Interviewer: What chemical problem does this site pose?

Designer: The target, a type-4 uracil-DNA glycosylase from Bacillota, presents greasy side chains mixed with charged ones, across helices, strands and loops. A binder has to cover the former without stranding the latter away from water. The structures and binding changes we discuss are all computed, not measured.

Interviewer: The target sequence is: MDRYEELVKEIALCKNCVLYEERNMAVAGSGSIGADLMLIGEGPGAEEDKNGVPFVGAAGRLLTDMLDAVDIDRDKLYVTNIVKCRPPKNRTPKDEEAAACLPYLQRQLEIIDPKVILLLGATALRYVLSPNLRITRDRGTWHQVDGRWIMATFHPAALLRDPRKKPDSFDDMVSLKLKIRELGLDV

The starting nanobody is: QVQLVESGGGLVQAGGSLRLSCAASGYTPGILEVGWFRQAPGKEREGVAAMHIVLSSTLYADSVKGRFTISRDKGKNTVYLQMDSLKPEDTATYYCAALTAAPGRSGFDHWGQGTQVTVSS

Modelled complex:
């Protein structure tokens, strides 16, 4: 069993925080383990929890539409979340829940080793880059960290709640596509 | 509450090596970055090396690049600073520090007590 398959099995059986108690199933991630582009969101919603696949609900379909609009094939990238288990009623994960789950994200980053990371929303921005960054102020800004390029954008669920954010998110998707082309990546 | 304890300091001859350890205990969930800092008598505290826990990325002060290496043992909640090719100018009290999920400026909010490193010529 390769490293990635072992990781997915560990996540599926994980009981390291209280979120396992009400989950239907853990959601490790989906996509290509050789991907150059990795997307990181907050956590599974109701449809993700039922199906075991990230970003398959309304927010996930909007994400796919936004990627398609800039000719980025979702099948060529890897998608995951800060927490792998659905928080009750889709609440924001607590710090202790995220901290218990972050070792899995660390292993996903080691295995996939993406060149570009797109952070979806404030939770992903906080735990992957810095708690001192604010999604509304700091989205759209590129950070180069140890050879990787990282940018944050609004979580698709935030766009469903407030469509006025869509123009900024579209600008971010264009910026993402331009960075991918600049780096010569096949996404 | 996070508690950080440094160890491994001591007296060493120029050109020698030391390995500092920083052990985290207490409530450790939420540590996002760990750094090593040093302060020589009469000088301001300066950053030496830092590690971002999730990204596993490292940063070094120019004065120590190529000589110092930060690393960690995930199983023991311990971060190390391997110091090679030591110079008298490296003489200082070395502190381990952590940035947690708590809000604040880009500053480390938890500090150890420090460990003395003395490099003789």
């Amino acid at each position: 069993m390769d490293r990635y398959e072992e990781l997915v099995k560990e996540i599926a059986l994980c009981k390291n925080c209280v979120l396992y108690e009400e989950r239907n199933m853990a959601v490790a991630g989906s996509g290509s383990i050789g991907a150059d582009l990795m997307l990181i969101g907050e956590g599974p919603g109701a449809e993700e929890d039922k199906n075991g696949v990230p970003f398959v609900g309304a927010a996930g379909r909007l994400l796919t539409d936004m990627l398609d609009a800039v000719d980025i094939d979702r099948d060529k990238l890897y998608v995951t979340n800060i927490v792998k288990c659905r928080p009750p009623k889709n609440r924001t994960p607590k710090d202790e829940e995220a901290a218990a789950c972050l070792p899995y994200l660390q292993r996903q980053l080691e295995i996939i080793d993406p060149k570009v990371i797109l952070l979806l929303g404030a939770t992903a921005l906080r735990y992957v880059l810095s708690p001192n960054l604010r999604i509304t102020r700091d989205r759209g800004t590129w950070h180069q960290v140890d050879g990787r390029w990282i940018m944050a954008t609004f979580h698709p669920a935030a766009l469903l709640r407030d469509p006025r954010k869509k123009p900024d998110s579209f600008d971010d998707m264009v910026s993402l596509k331009l960075k991918i082309r600049e780096l010569g990546l096949d996404v | 509450q996070v508690q950080l304890v440094e160890s491994g300091g001591g007296l060493v001859q120029a050109g020698g090596s030391l390995r500092l350890s920083c052990a985290a205990s207490g409530y450790t969930p939420g540590i996002l970055e760990v750094g090593w800092f040093r302060q020589a008598p009469g000088k301001e505290r300066e950053g030496v090396a830092a590690m971002h826990i999730v990204l596993s990325s490292t940063l070094y002060a120019d004065s120590v690049k190529g000589r110092f290496t930060i690393s960690r043992d995930k199983g023991k909640n311990t971060v190390y600073l391997q110091m090679d090719s030591l110079k008298p100018e490296d003489t200082a009290t070395y502190y381990c520090a952590a940035l947690t999920a708590a809000p604040g400026r880009s500053g480390f909010d938890h500090w150890g007590q420090g460990t003395q490193v003395t490099v003789s010529s």

Numbering is sequential along each chain, with no antibody scheme, and edits always belong to the binder. In CDR1, L32 rests on target Y127 and P131, while V54 in CDR2 meets target L102 and L105. What is the net effect of L32Y+V54P?

Designer: A large predicted loss in binding. No reliable pose emerges. Tyrosine may be too bulky, or proline may distort CDR2, but this variant cannot separate them.

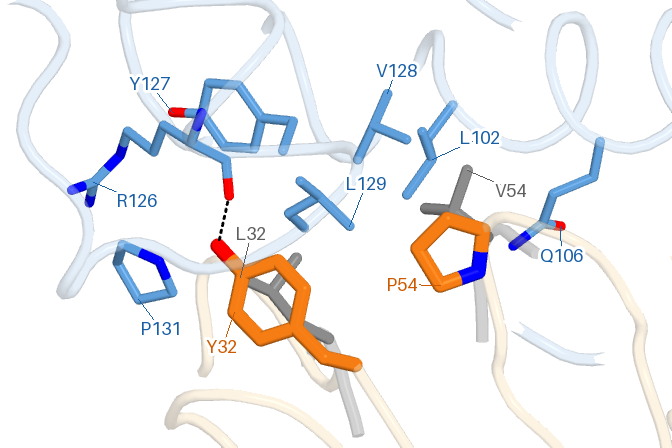
L32Y+V54P near target L102, Y127 and P131, with old side chains gray, new ones orange and target residues blue. In every panel, a dashed line is a polar contact in that particular model; the text counts only contacts that most of the models share.

Interviewer: H52 in CDR2 hydrogen-bonds to the target backbone at V128 and L129. Does H52K improve, impair or maintain binding?

Designer: It likely improves it, and becomes the running best. Lysine keeps only the L129 bond. Its flexible, charged tip may suit a backbone carbonyl better than a rigid ring does.

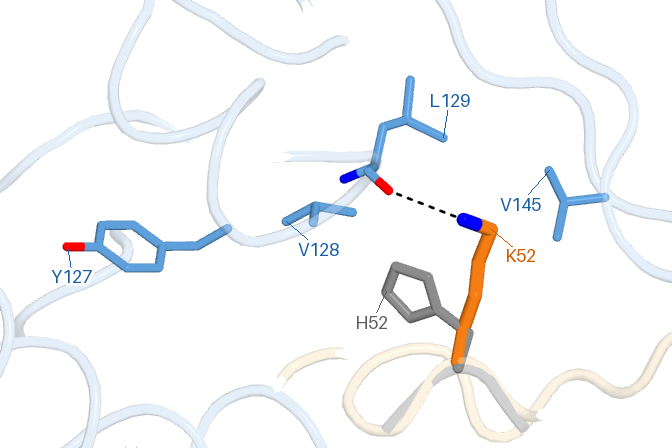
H52K near target V128, L129 and V145.

Interviewer: A101 in CDR3 touches target Y127, and its backbone bonds to target R126. Tell me what A101M does to affinity.

Designer: It raises predicted affinity, so we carry it forward. Methionine retains both contacts and reaches target D95 and A99. That extra coverage apparently outweighs losing two framework links: binder R72 to target Q106, and binder K74 to target E110.

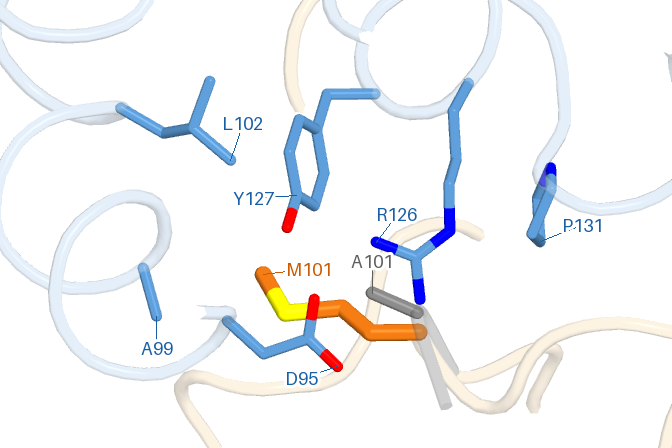
A101M near target D95, A99, R126 and Y127.

Interviewer: In CDR2, S56 hydrogen-bonds to target Q106 and S57 lies against target D146. How does S56D+S57N alter recognition?

Designer: Predicted recognition worsens sharply, with no dependable pose. Aspartate could be repelled by target E110 and D146, or asparagine could crowd the loop. Either edit might be responsible.

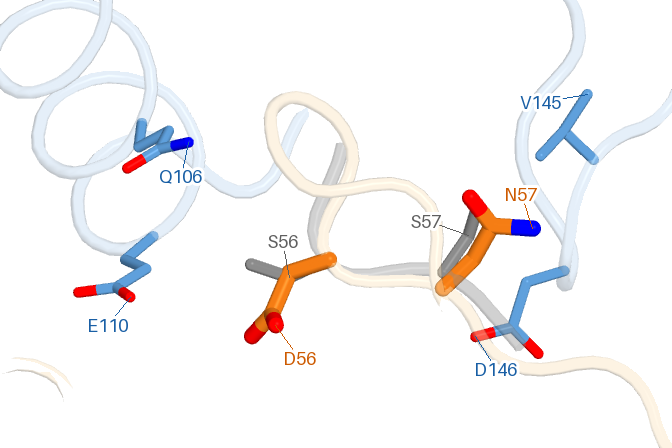
S56D+S57N near target Q106, E110 and D146.

Interviewer: L32 still sits on target Y127 and P131. What is the net effect of L32I?

Designer: A predicted loss. Isoleucine holds P131 but releases Y127, although binder K74 regains its salt bridge. The two side chains are equally large, so branching closer to the backbone probably gives the wrong shape.

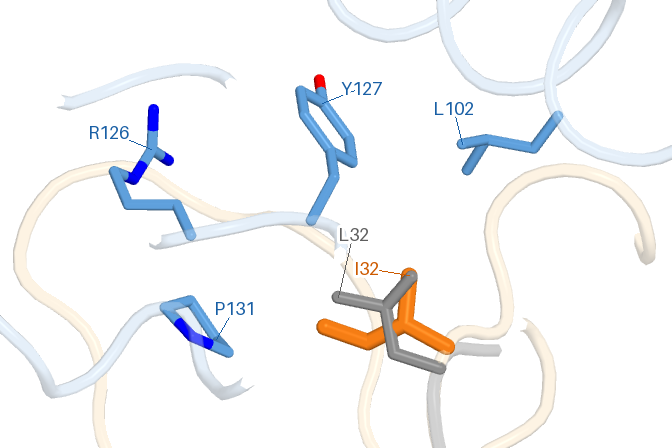
L32I near target Y127 and P131.

Interviewer: The backbone of I53, in CDR2, hydrogen-bonds to target Q106. What is your estimate for I53T?

Designer: It likely impairs binding. Threonine only grazes Q106, and the bond disappears. Since that bond uses the backbone, the side chain may matter indirectly, by positioning the loop.

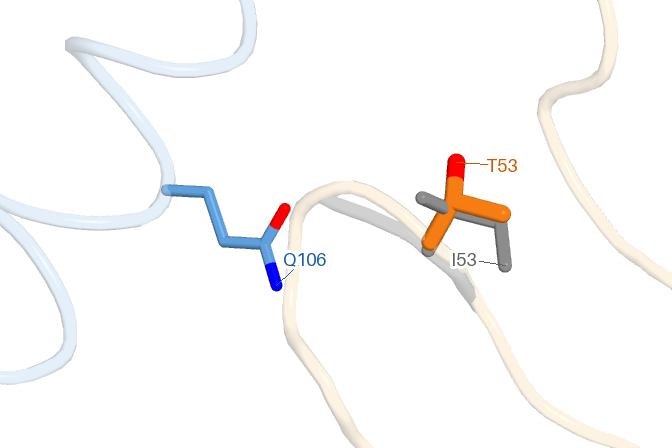
I53T near target Q106.

Interviewer: Binder L99, in CDR3, leans on target P131. What does L99F do to affinity?

Designer: It greatly lowers predicted affinity. Phenylalanine still meets P131. Elsewhere, binder L55 loses a backbone bond to target R148 but gains target V145, and the K74 salt bridge returns. Those shifts hardly explain so large a drop, though the ring may push the binder out of position.

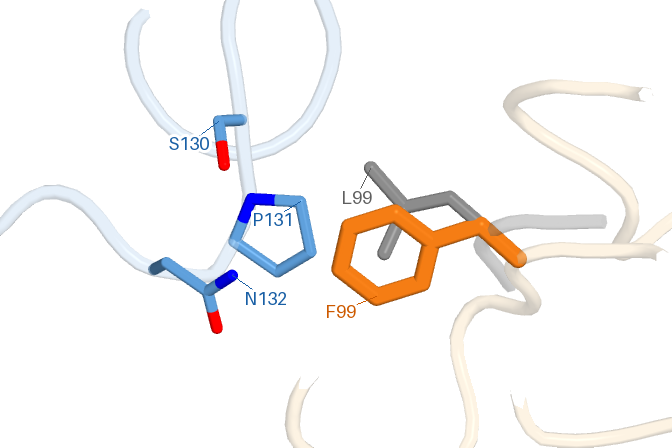
L99F near target S130, P131 and N132.

Interviewer: S57 lies against target D146. How does S57T alter recognition?

Designer: In the prediction it becomes far worse, even though threonine touches both V145 and D146 on the target. I infer that this spot has little room for an added methyl group.

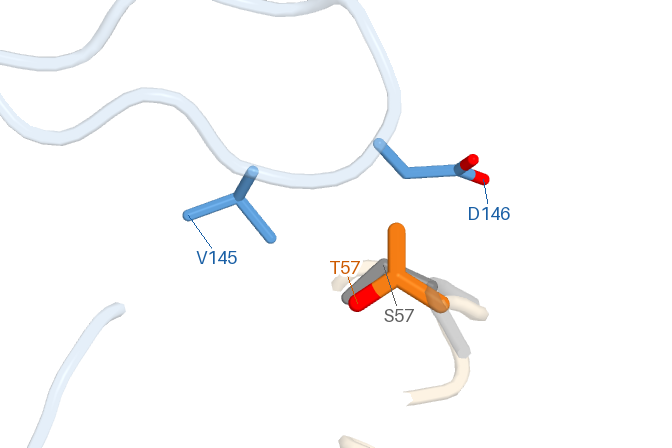
S57T near target V145 and D146.

Interviewer: P29 in CDR1 just brushes target A99. What is the net effect of P29Y?

Designer: A computed loss. Tyrosine settles against A99 and the K74 salt bridge forms, so the contacts offer no explanation. Perhaps proline's rigidity helps shape CDR1.

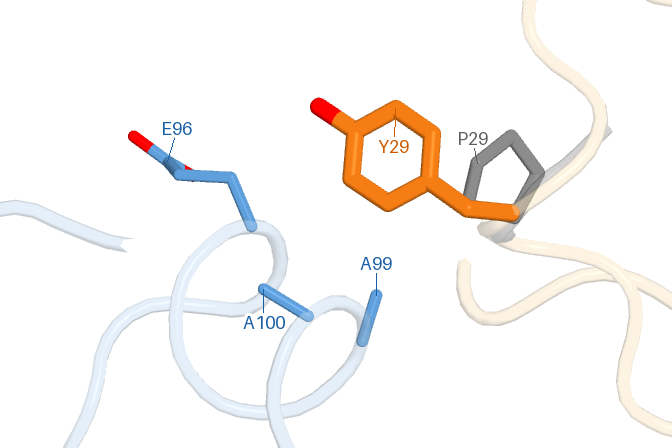
P29Y near target E96, A99 and A100.

Interviewer: M101 covers target D95, A99 and Y127, with a backbone bond to R126. Does M101T improve, impair or maintain binding?

Designer: It likely impairs it. Threonine preserves those contacts except for A99, which its short, branched side chain presumably cannot reach.

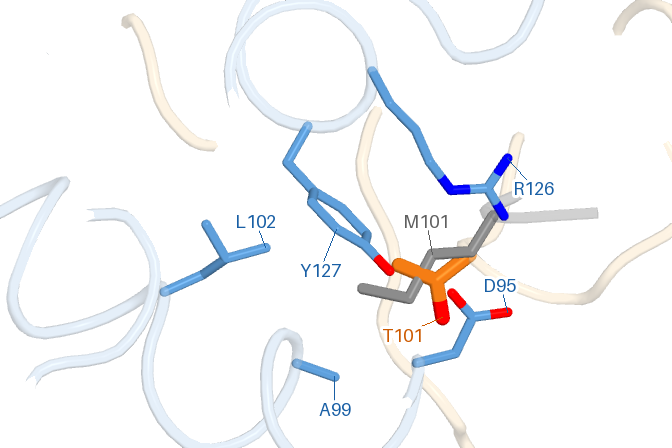
M101T near target D95, A99 and Y127.

Interviewer: With methionine still on that patch, and nearby binder P103 skimming target R126, what does M101R+P103A do to affinity?

Designer: It lowers predicted affinity. Arginine forms a salt bridge with target D95, but loses A99 and brings its positive charge near R126. Alanine grazes target N132. Binder Y27 and T58 gain hydrogen bonds, while L55 loses one. Repulsion and poorer packing are plausible causes, though removing proline could contribute.

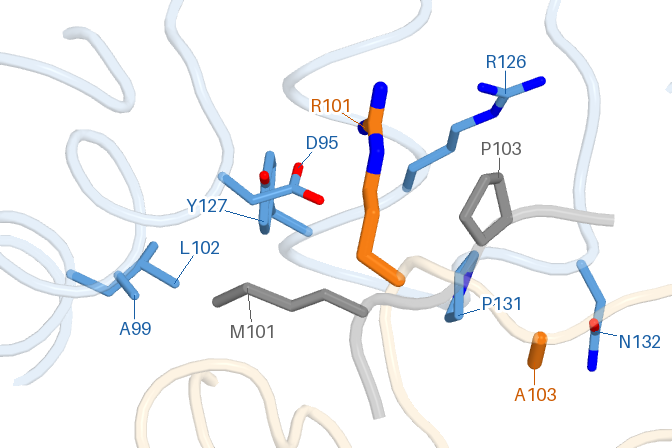
M101R+P103A near target D95, A99, R126 and N132.

Interviewer: L55 in CDR2 nestles against target V128 and I150, its backbone bonding to R148. G107 in CDR3 hardly meets target N132. How does L55A+G107M alter recognition?

Designer: Modelled recognition worsens greatly, and no convincing pose remains. Alanine may leave a hydrophobic hollow unfilled, while methionine may obstruct CDR3. Neither effect is isolated.

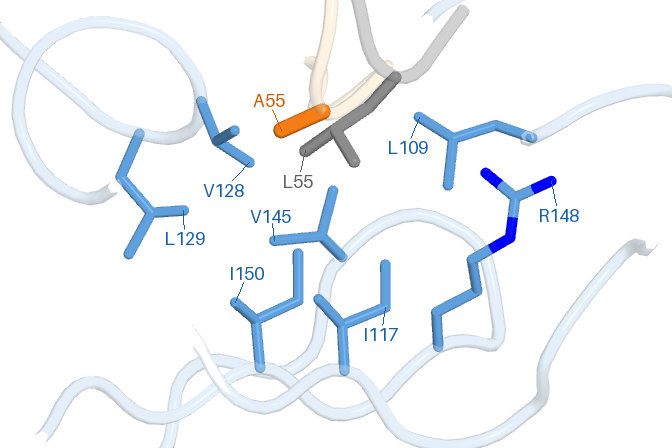
L55A near target V128, V145, R148 and I150.

Interviewer: S57 rests on target D146, and G104 in CDR3 has no lasting target contact. What is the net effect of S57G+G104A?

Designer: A predicted gain, making this the running best. Glycine only brushes target V145 and D146, and alanine stays clear of the target. Binder L55 trades target I150 for V145, and S56 loses its Q106 bond. Relief of crowding at 57 would fit the threonine result, but the pair shares the credit.

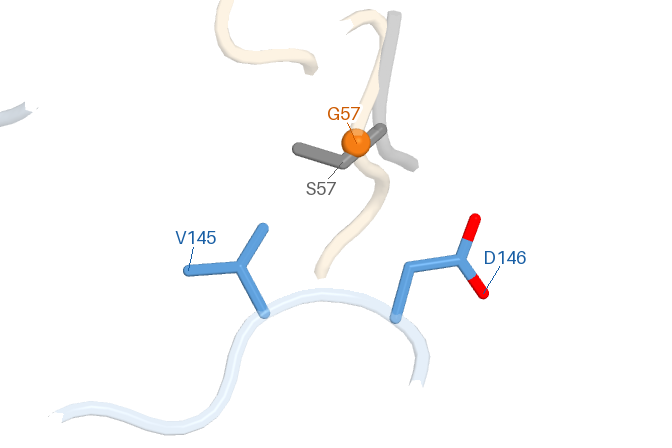
S57G near target V145 and D146.

Interviewer: R105 and S106 in CDR3 both skim target N132. What do you estimate for R105T+S106T?

Designer: It likely maintains binding, and the running best stands. Both threonines remain at the fringe, probably too loosely engaged to matter much, while binder V54 picks up target V128.

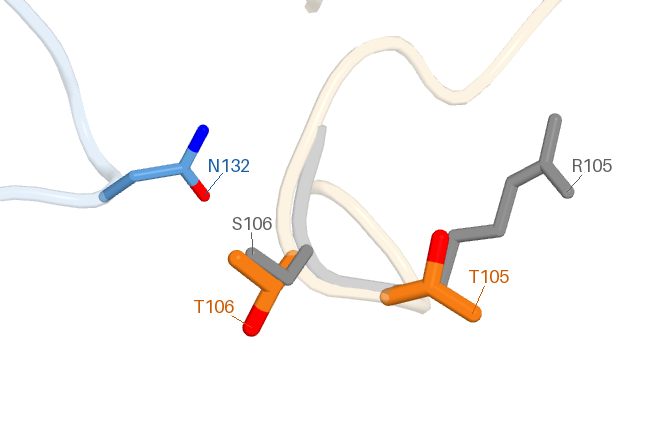
R105T+S106T near target N132.

Interviewer: In CDR2, S56 grazes target E110 and D146, and T58 grazes V145 and D146. Binder P103 and A104 have no persistent target contact. What does S56N+T58K+P103S+A104G do to affinity?

Designer: It raises predicted affinity and becomes the running best. The K58 backbone bonds to target D146, which N56 just brushes. Binder S103 skims target R126, P131 and N132, G104 stays clear, and V54 gains target V128. The new bond and a positive charge near an acid may help, but no single edit can be credited.

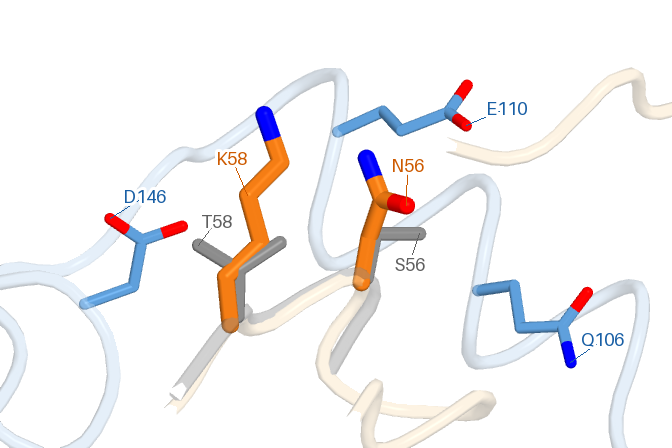
S56N+T58K near target Q106, E110 and D146.

Interviewer: L32 spans target Y127 and P131. How does L32S alter recognition?

Designer: Predicted recognition worsens. Serine keeps P131 but loses Y127, as isoleucine does. Binder M101 shifts from target D95 and A99 toward R126 and P131, and I53 regains its Q106 bond. Leucine may both cover Y127 and help hold methionine in place.

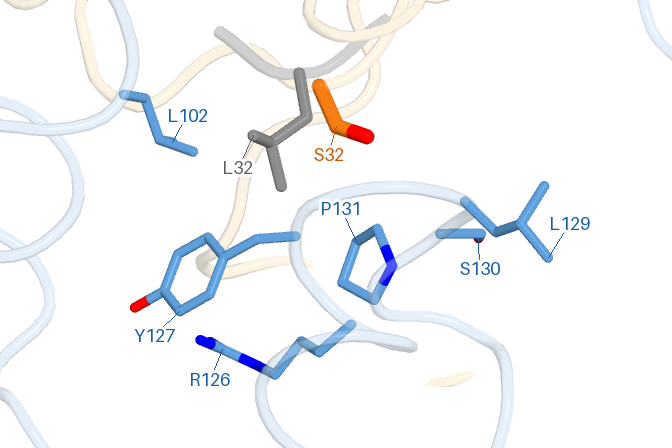
L32S near target R126, Y127 and P131.

Interviewer: Which design is best overall?

Designer: The one carrying H52K+S56N+S57G+T58K+A101M+P103S, with position 104 back to glycine. It is predicted to bind far better than the start, with a confidently modelled interface.

Its sequence is: QVQLVESGGGLVQAGGSLRLSCAASGYTPGILEVGWFRQAPGKEREGVAAMKIVLNGKLYADSVKGRFTISRDKGKNTVYLQMDSLKPEDTATYYCAALTMASGRSGFDHWGQGTQVTVSS

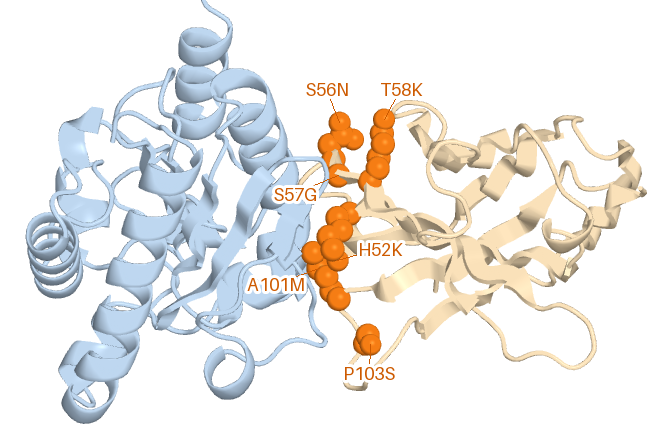
The final complex, with the target pale blue, the binder pale orange and side chains that differ from the start as orange spheres.

Interviewer: So what does this target want from a binder?

Designer: The predictions favor well-fitted hydrophobic side chains. Leucine at 32 covers target Y127 and P131, and leucine at 99 also meets P131. Methionine at 101 reaches along the helix bearing target D95, A98 and A99. Binder V54, L55 and L59 together cover target L102, L105, V128 and V145.

Around these, they favor hydrogen bonds involving backbone. Lysine at 52 engages the main chain of target L129, while the binder's backbone at 55, 58, 101 and 107 meets target R148, D146, R126 and N132, respectively. Binder K74 adds a salt bridge to target E110, though regaining it does not rescue a poor fit.

Keep position 57 tiny, and retain P29 and I53. Avoid an aromatic ring at 99 and short or beta-branched replacements at 32 and 101, and be wary of positive charge beside target R126. Here the predictions reward fit more than added contact.